# Tuning an antibody Fv against ParA, mutation by mutation

Target, chromosome partitioning protein ParA from Myxococcia (possibly a single domain): MPRQQLSDALQALHQELESAQEIAADDRQALLQAAKEIQEALSRSEDERERAEEETLGQRVSSLIEELETSHPRFAETLRSVSEALSNLGI

Starting antibody Fv: VH: QVQLQQSGPGLVKPSQTLSLTCTVAGGSVSARYSAWSWIRQPAGKGLEWIGRIDSDGSTNYNPSLKSRVTISVDTSKNQFSLRLSSVTAEDTAVYYCARHGGLIGGYNYYMDVWGKGTTVTVSS VL: AIRMTQSPSSLSASVGDRVTITCQASQDVWYFLNWYQQKPGKAPKLLIYVADVLHTGVPSRFSGSGFGTDFTFTISSLQPEDIATYYCQQTRFSPSTFGQGTKLEIK

The predicted pose of the binder on its target:
């Protein structure tokens, strides 16, 4: 269930990125980098995940929520789903 | 640990249907984070993606082949298969099956396990 | 379909050389760009996914970079076993498409 929750949240994040028309280039790049790190984490085995920098991923997602919740509330909503799923995986 | 074992005929006559099967060993064809593709390569040429089937049974085909392609899964045999109808000499190639790793978000379809390939010749 | 153009189509280099291959997509593929190695008579082997992440077990002399439309694949110090054809692949758009390949030979 937790891996599927993160997979669904990542799919939602990609869909928001596809439909976004007015996002600053730096914000778009930060969101794509976060999405890439989520995909990498989902691709790893449990043993390989013990060496990942997953704690910094959770912090980056939280920072993006704070940066975007006023200007891009849909992205912030999607990122909260990502954050919840990461927490459920112990990330 | 997952391995793919290909089977099927190496010689097919024009206008017939090419039918190839890929058996999954060391894993399940129904695994949630996996998808399964067919790719072909004419001799001395590059790779052409034919299509993919996801774990939920949904398919995505190369439009250049779409009307002639069917990809299917047989969960009881742990296999996925390719049917390519109405073949011509242009369909002569090495055919590969592959597993996609990291299937998340509908975009990241890298192929981390490949079959050894089946050489298919379409000739009278 | 998205056209993927690799440069060069072929090259020869000496053991120890730094080798660089480029891949250009006809549209923005974000980071959904993979690199494969294919030795003669063998199936392709995944080296790099999502532009710059090494697949498990791939030697660290291989690397990738890029985002959007322009991508680079590098072998930092060419080894004899690196004789192969190298392919890029985009996976953002269906149909997924490969570059035409870069054939690498050792002098």
């Amino acid at each position: 269930m937790p891996r599927q929750q993160l997979s669904d949240a990542l799919q939602a994040l990609h869909q928001e990125l596809e439909s976004a028309q007015e996002i600053a280039a730096d914000d778009r790049q930060a969101l794509l980098q976060a999405a890439k790190e989520i995909q990498e984490a989902l691709s790893r085995s449990e043993d390989e995940r013990e060496r990942a920098e997953e704690e910094t991923l959770g912090q980056r997602v939280s920072s993006l929520i704070e940066e975007l919740e006023t200007s891009h509330p849909r992205f912030a909503e999607t990122l909260r789903s990502v954050s919840e799923a990461l927490s459920n995986l112990g990330i | 640990q997952v391995q793919l074992q290909q089977s099927g005929p190496g010689l097919v006559k024009p206008s017939q249907t090419l039918s190839l099967t890929c058996t999954v060993a060391g894993g399940s064809v129904s695994a949630r984070y996996s998808a399964w593709s067919w790719i072909r390569q004419p001799a001395g040429k590059g790779l052409e993606w034919i299509g993919r089937i996801d774990s939920d049974g949904s398919t995505n085909y190369n439009p250049s082949l779409k009307s002639r392609v069917t990809i299917s899964v047989d969960t009881s045999k742990n296999q996925f298969s390719l049917r390519l109808s109405s073949v011509t000499a242009e369909d002569t190639a090495v055919y590969y099956c592959a597993r996609h790793g990291g299937l998340i978000g509908g975009y990241n379809y890298y192929m981390d396990v490949w079959g050894k390939g089946t050489t298919v010749t379409v000739s009278s | 379909a998205i056209r993927m153009t690799q440069s060069p189509s072929s090259l020869s280099a000496s053991v120890g050389d730094r080798v660089t291959i480029t891949c250009q997509a006809s549209q923005d593929v974000w980071y959904f760009l993979n690199w494969y190695q294919q030795k003669p008579g063998k199936a392709p082997k995944l080296l790099i996914y999502v532009a710059d992440v090494l697949h498990t077990g791939v030697p660290s002399r291989f690397s990738g970079s890029g985002f959007g439309t322009d991508f680079t694949f590098t072998i930092s110090s060419l080894q004899p076993e690196d004789i192969a054809t190298y392919y890029c692949q985009q996976t953002r758009f269906s149909p997924s498409t490969f570059g035409q390949g870069t054939k690498l030979e050792i002098k």

The site is almost entirely helical. It mixes charged target residues (E18, R28, K36, E40, E48) with polar ones (S7, H14, Q39, S43) and a hydrophobic patch (L17, L32, A35). At the start, the light chain (LC) supplies most of the interface, including salt bridges and aromatic packing, while the heavy chain (HC) reaches target S7 and H14 through CDR-H3. Numbering is sequential along each chain.

All structures and binding changes here are predictions, and none has been measured. Each trial mutates the best design so far, called the parent sequence, and is compared with it.

## Trial 1: HC Y109P

After HC Y109P, the predicted affinity is lower. This CDR-H3 tyrosine has no stable target contact, and the proline variant cannot be placed reliably, so contacts don't explain the drop. The parent sequence stays.

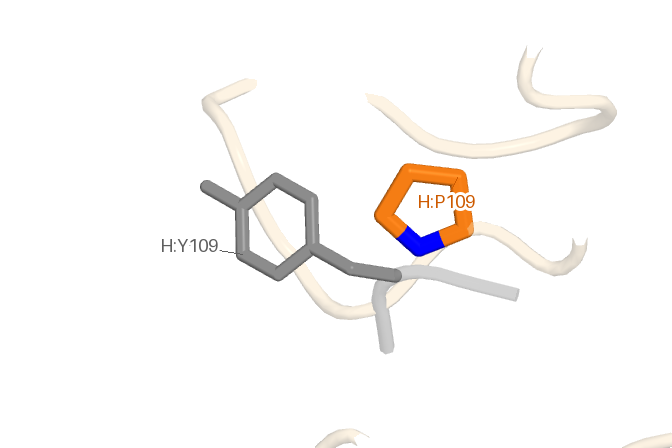
HC Y109P, with no target residue near enough to draw; close-ups show old side chains in gray, new ones in orange and target residues in blue. Only one of the repeated predictions is pictured each time, with dashes for its possible hydrogen bonds; a bond that most other predictions lack is treated as absent in the text.

## Trial 2: HC Y110F, LC V53A

The binder with HC Y110F and LC V53A is expected to bind more tightly than the parent sequence. In CDR-H3, the tyrosine only grazes target S43, whereas phenylalanine packs against it. In CDR-L2, alanine keeps valine's contact with target E40. HC L103 also gains packing on target S7, and LC V50 on target E40. Trimming a hydroxyl and two methyl groups may allow a closer fit, though neither mutation is tested alone. Both carry forward.

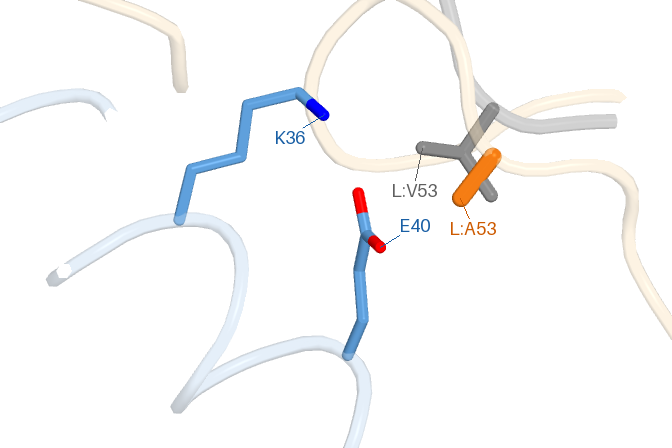
LC V53A beside target K36 and E40.

## Trial 3: LC F32Q, LC V50R

For LC F32Q with LC V50R, the prediction comes back far worse, with no trustworthy pose. In the parent sequence, LC F32 (CDR-L1) rests on target H14, and LC V50 (CDR-L2) on target Q39 and E40. A long arginine might not fit the valine's space, but the two effects can't be separated. Neither is kept.

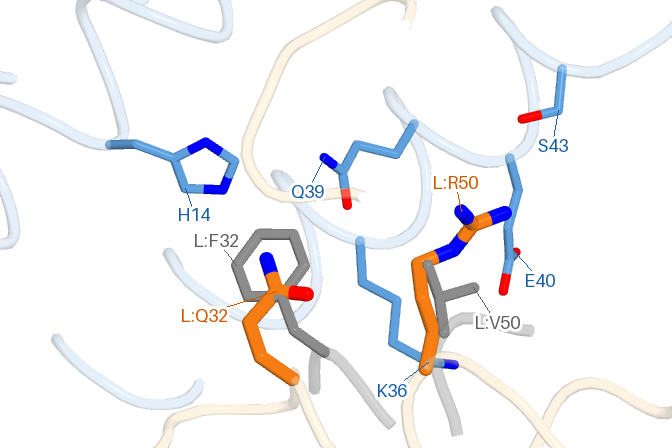
LC V50R and LC F32Q near target H14, K36, Q39, E40 and S43.

## Trial 4: HC N108Y, LC D28P

The HC N108Y, LC D28P variant is predicted to bind much worse, and its placement is uncertain. HC N108 in CDR-H3 packs against target Q39, where a ring may be too bulky. LC D28 has no persistent contact in this parent sequence, though proline could distort CDR-L1. Both are dropped.

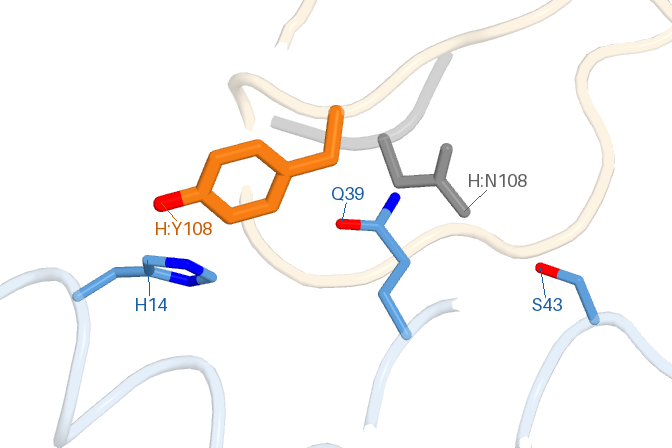
HC N108Y with target H14, Q39 and S43.

## Trial 5: HC R32M, HC Y33S

Adding HC R32M and HC Y33S leaves predicted binding about the same. In CDR-H1, the arginine brushes target Q4, while the tyrosine packs against and hydrogen-bonds to it. Neither replacement holds a contact, and packing of HC L103 on target S7 and HC Y107 on target E18 also goes. These contacts apparently contribute little here. The parent sequence stays.

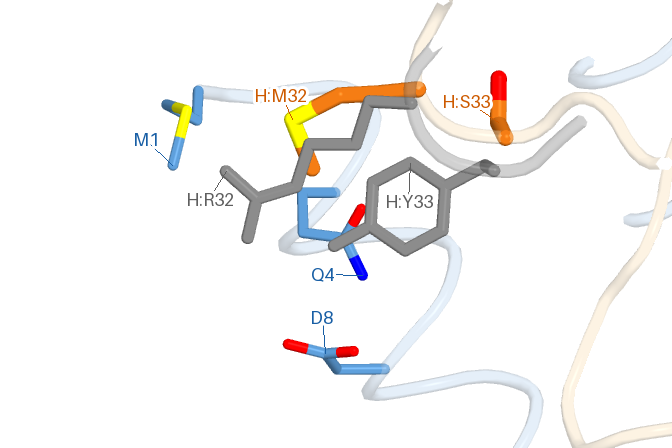
HC Y33S and HC R32M near target M1, Q4 and D8.

## Trial 6: HC G106K

Benchmarked against the parent sequence, HC G106K ranks higher for predicted binding. The CDR-H3 glycine has no lasting contact, while lysine just reaches target E18, and HC Y109 now packs against target Q39. No salt bridge appears, so loose charge attraction or a shift in the loop may explain the gain. The lysine carries forward.

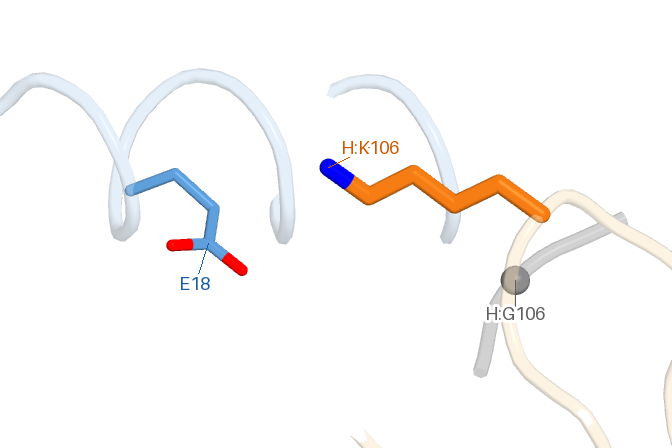
HC G106K near target E18, with the old binder overlaid on the new pose.

## Trial 7: HC Y109L, LC W30E

After HC Y109L and LC W30E, the predicted affinity is much lower. The leucine loses the tyrosine's contact with target Q39. In CDR-L1, tryptophan covers target L17, E18 and L32; glutamate keeps only L32 and adds a salt bridge to target R28.

Hydrogen bonds from LC Y31 to target H14 and HC Y107 to target E18 disappear. HC Y33 shifts from target Q4 to D8 and Q11, and HC R32 pairs with target D8. The new salt bridges seem poor compensation for uncovering a hydrophobic patch. Neither mutation is kept.

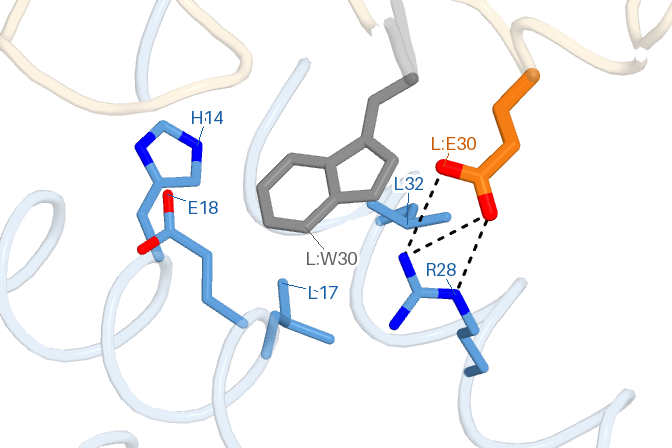
LC W30E among target H14, L17, E18, R28 and L32.

## Trial 8: HC Y109R, LC Y31D, LC R92K

The binder with HC Y109R, LC Y31D and LC R92K is expected to bind far more weakly, and no reliable pose emerges. In the parent sequence, LC Y31 (CDR-L1) hydrogen-bonds to target H14 and lies across L32, A35, K36 and Q39, a span aspartate could hardly cover. However, the packing of HC Y109 on target Q39 and the salt bridge from LC R92 (CDR-L3) to target E18 are also at stake. All are dropped.

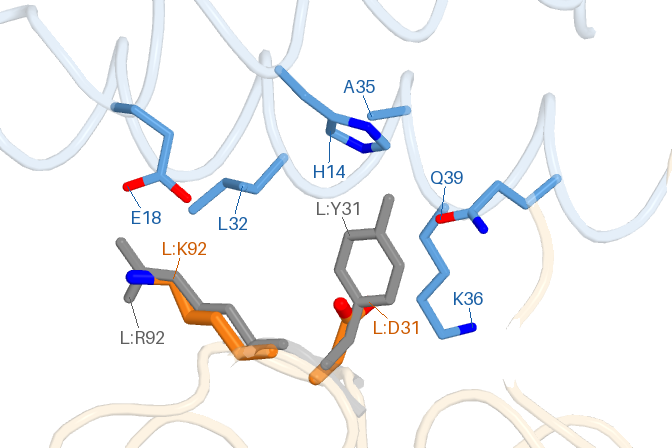
LC Y31D and LC R92K overlaid on the parent pose, near target H14, E18, L32 and K36.

## Trial 9: HC Y109N, LC D52G

For HC Y109N with LC D52G, the computed result is far worse, without a dependable pose. LC D52 in CDR-L2 forms a salt bridge with target K36 but sits near the like-charged E40. Glycine removes attraction and repulsion alike, while asparagine replaces the ring that rests on target Q39. Either change could be responsible, and the parent sequence stays.

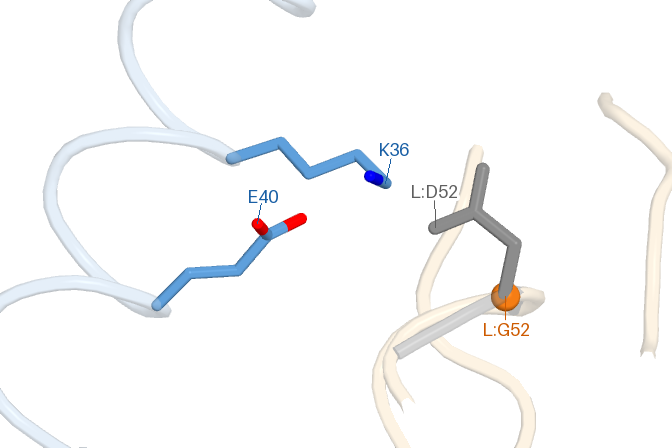
LC D52G overlaid on the parent pose beside target K36 and E40.

## Trial 10: HC K106A, HC F110Y, LC Y49E

The HC K106A, HC F110Y, LC Y49E variant is modelled to bind much worse. The alanine exchanges lysine's light touch on target E18 for a backbone hydrogen bond to target Q39. HC F110 and framework residue LC Y49 both pack against target S43, which their replacements merely skim. HC Y109 also leaves target Q39, and LC T56 loses its hydrogen bond to target E48. Looser packing around target S43 plausibly contributes. Nothing is kept.

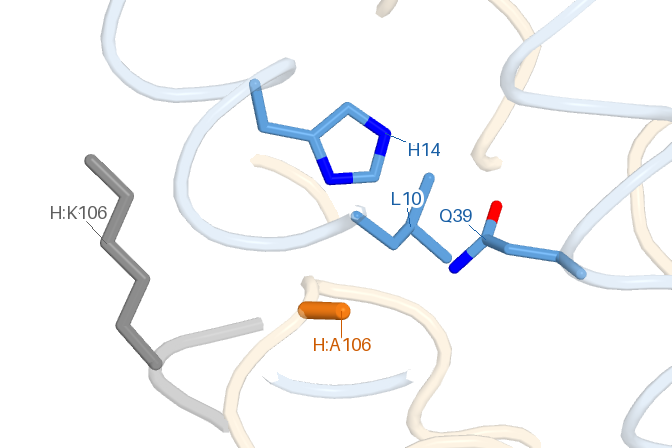
HC K106A near target L10, H14 and Q39, with the old binder overlaid on the new pose.

## Trial 11: HC I104D, LC Y31N

Adding HC I104D and LC Y31N is expected to make binding far weaker, and the pose is unresolved. HC I104 in CDR-H3 hydrogen-bonds to target Q11 through its backbone, which aspartate could in principle do too. Asparagine, though neutral, lacks the reach and broad face of LC Y31. That is a plausible cause, but the added charge may also matter. Both are dropped.

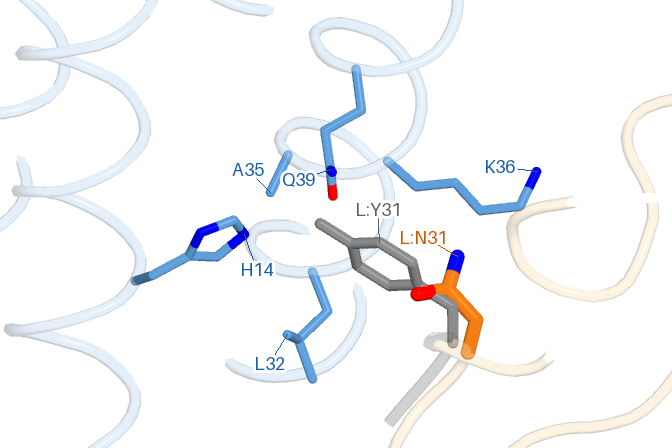
LC Y31N overlaid on the parent pose among target H14, L32, A35, K36 and Q39.

## Trial 12: HC Y33H, LC Y31Q

Compared with the parent sequence, HC Y33H with LC Y31Q ranks far lower for predicted binding and gives no convincing pose. HC Y33 packs against target Q4, a contact lost at no evident cost in trial 5. Suspicion therefore falls on LC Y31Q: glutamine can hydrogen-bond, but has no ring to lay against the helix. The parent sequence stays.

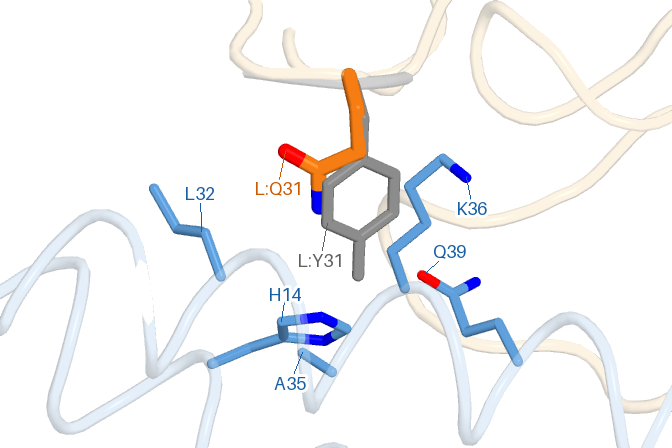
LC Y31Q overlaid on the parent pose among target H14, L32, A35, K36 and Q39.

## Trial 13: LC F32L, LC A53V

After LC F32L and LC A53V, the predicted affinity is lower. The leucine gives up phenylalanine's packing on target H14 and only grazes Q39. Valine touches target E40 as alanine does, but LC V50 loses its own contact there, which may reflect crowding. HC Y107 also loses its hydrogen bond to target E18, and HC Y109 its packing on target Q39. Neither mutation is kept.

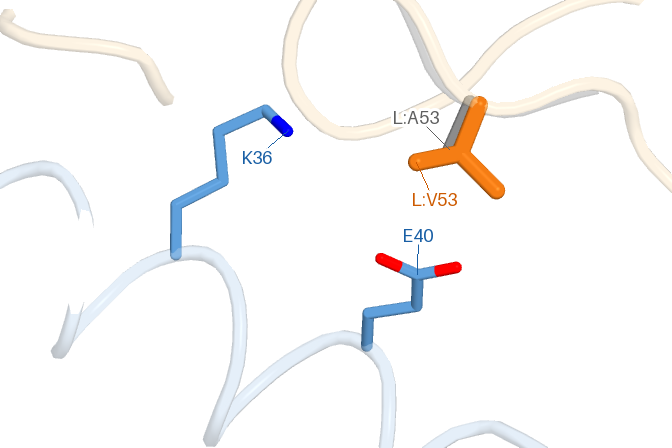
LC A53V beside target K36 and E40.

## Trial 14: LC W30F, LC D52N

The binder with LC W30F and LC D52N is expected to bind much more weakly, and it cannot be positioned with confidence. Both changes look conservative, yet phenylalanine offers less surface for target L17, E18 and L32, and asparagine cannot form the salt bridge to target K36. Either loss could matter. Both are dropped.

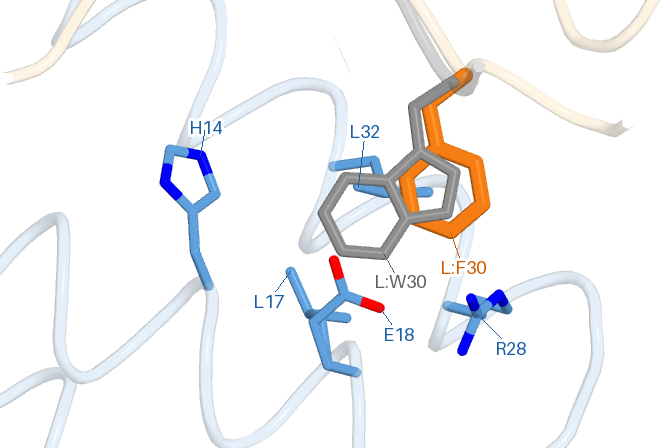
LC W30F overlaid on the parent pose near target H14, L17, E18, R28 and L32.

## Trial 15: HC Y33I, HC G102I, LC Y49I

For HC Y33I, HC G102I and LC Y49I together, the prediction is worse. Packing at HC 33 moves from target Q4 to R3, and the faint contact at HC 102 (CDR-H3) moves from target S43 to R3. At LC 49, isoleucine only skims the target S43 that tyrosine packs against.

HC L103 gains a backbone hydrogen bond to target S7, HC I104 gains packing on target L10 and Q39, and LC R92 is no longer near the like-charged target R28. These apparent benefits leave the drop poorly explained, although the lost ring at LC 49 is a candidate. The parent sequence stays.

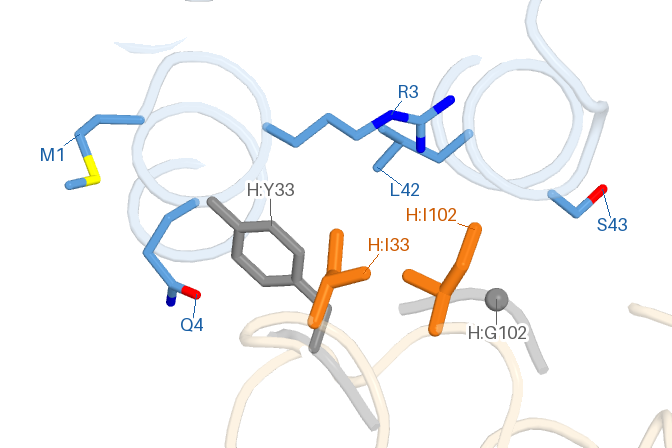
HC Y33I and HC G102I near target R3, Q4, L42 and S43.

## Trial 16: HC G57R, HC I104S, HC Y109P

The HC G57R, HC I104S, HC Y109P variant is predicted to bind better. HC 57 in CDR-H2 has no stable contact before or after. At HC 104, a hydrogen bond from serine to target Q39 replaces the backbone bond to Q11. Proline keeps the packing on target Q39, and HC L103 gains a backbone hydrogen bond to target S7.

The same proline lowers predicted binding in trial 1, so its effect likely depends on the surrounding loop, or its companions outweigh it. All three carry forward.

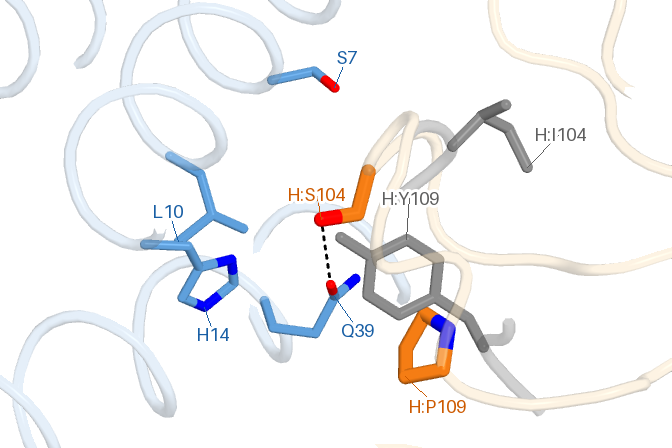
HC I104S and HC Y109P near target S7, L10, H14 and Q39.

## Trial 17: HC R32E, LC F32L

Adding HC R32E and LC F32L is expected to make binding tighter. The arginine's faint contacts with target Q4 and D8 go, as does the phenylalanine's packing on target H14. Neither replacement holds a contact, so the gain has no clear structural explanation. LC F32L is evidently tolerable here, which hints that LC A53V contributes to the drop in trial 13. Both mutations are kept.

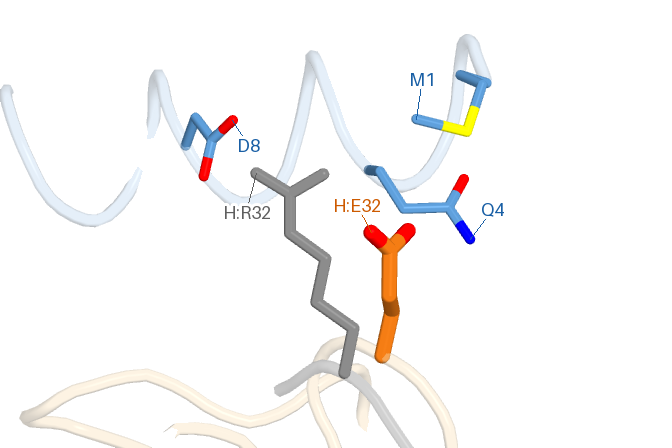
HC R32E near target M1, Q4 and D8.

## What this target wants from a binder

The best design overall: VH: QVQLQQSGPGLVKPSQTLSLTCTVAGGSVSAEYSAWSWIRQPAGKGLEWIGRIDSDRSTNYNPSLKSRVTISVDTSKNQFSLRLSSVTAEDTAVYYCARHGGLSGKYNPFMDVWGKGTTVTVSS VL: AIRMTQSPSSLSASVGDRVTITCQASQDVWYLLNWYQQKPGKAPKLLIYVADALHTGVPSRFSGSGFGTDFTFTISSLQPEDIATYYCQQTRFSPSTFGQGTKLEIK

It carries HC R32E, G57R, I104S, G106K, Y109P and Y110F, plus LC F32L and V53A. It is predicted to bind far better than the start, with a confidently modelled interface.

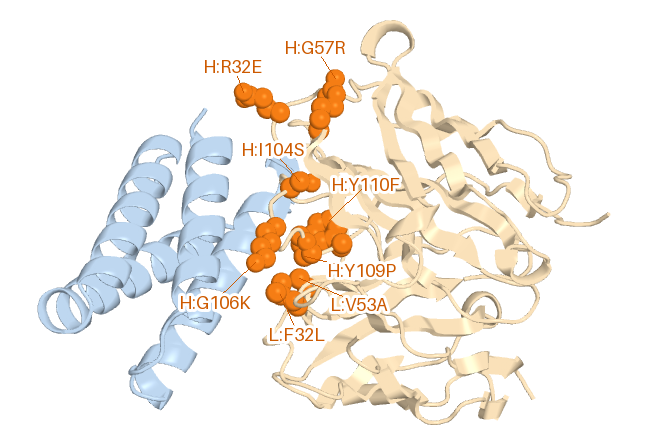
The final complex, with the target pale blue, the binder pale orange and changed side chains as orange spheres.

The predictions favor large aromatics in CDR-L1. LC W30 covers target H14, L17, E18 and L32, while LC Y31 lies along L32, A35 and K36 and hydrogen-bonds to H14 and the A35 backbone. Framework LC F67 adds packing on target Q29 and L32. Around them, complementary charges pair LC D28 with target R28, LC D52 with target K36, and LC R92 with target E18.

Near target E40, the modelled preference is for small nonpolar side chains, LC V50 and A53. Target S43 takes rings, LC Y49 and HC F110, and LC T56 offers a hydroxyl to target E48. On the heavy chain, Y107 packs on target H14, P109 on target Q39 and L103 on target R3, with a backbone bond to target S7. HC Y33 meets target Q4, S7 and D8 but looks more replaceable. Lysine at HC 106 is the only gain isolated to one mutation, although it holds no firm contact in the final model.

The predictions argue against shrinking LC W30 or Y31, neutralizing LC D52, or removing the ring at LC 49. Each is only ever changed alongside other mutations, so these warnings remain inferences.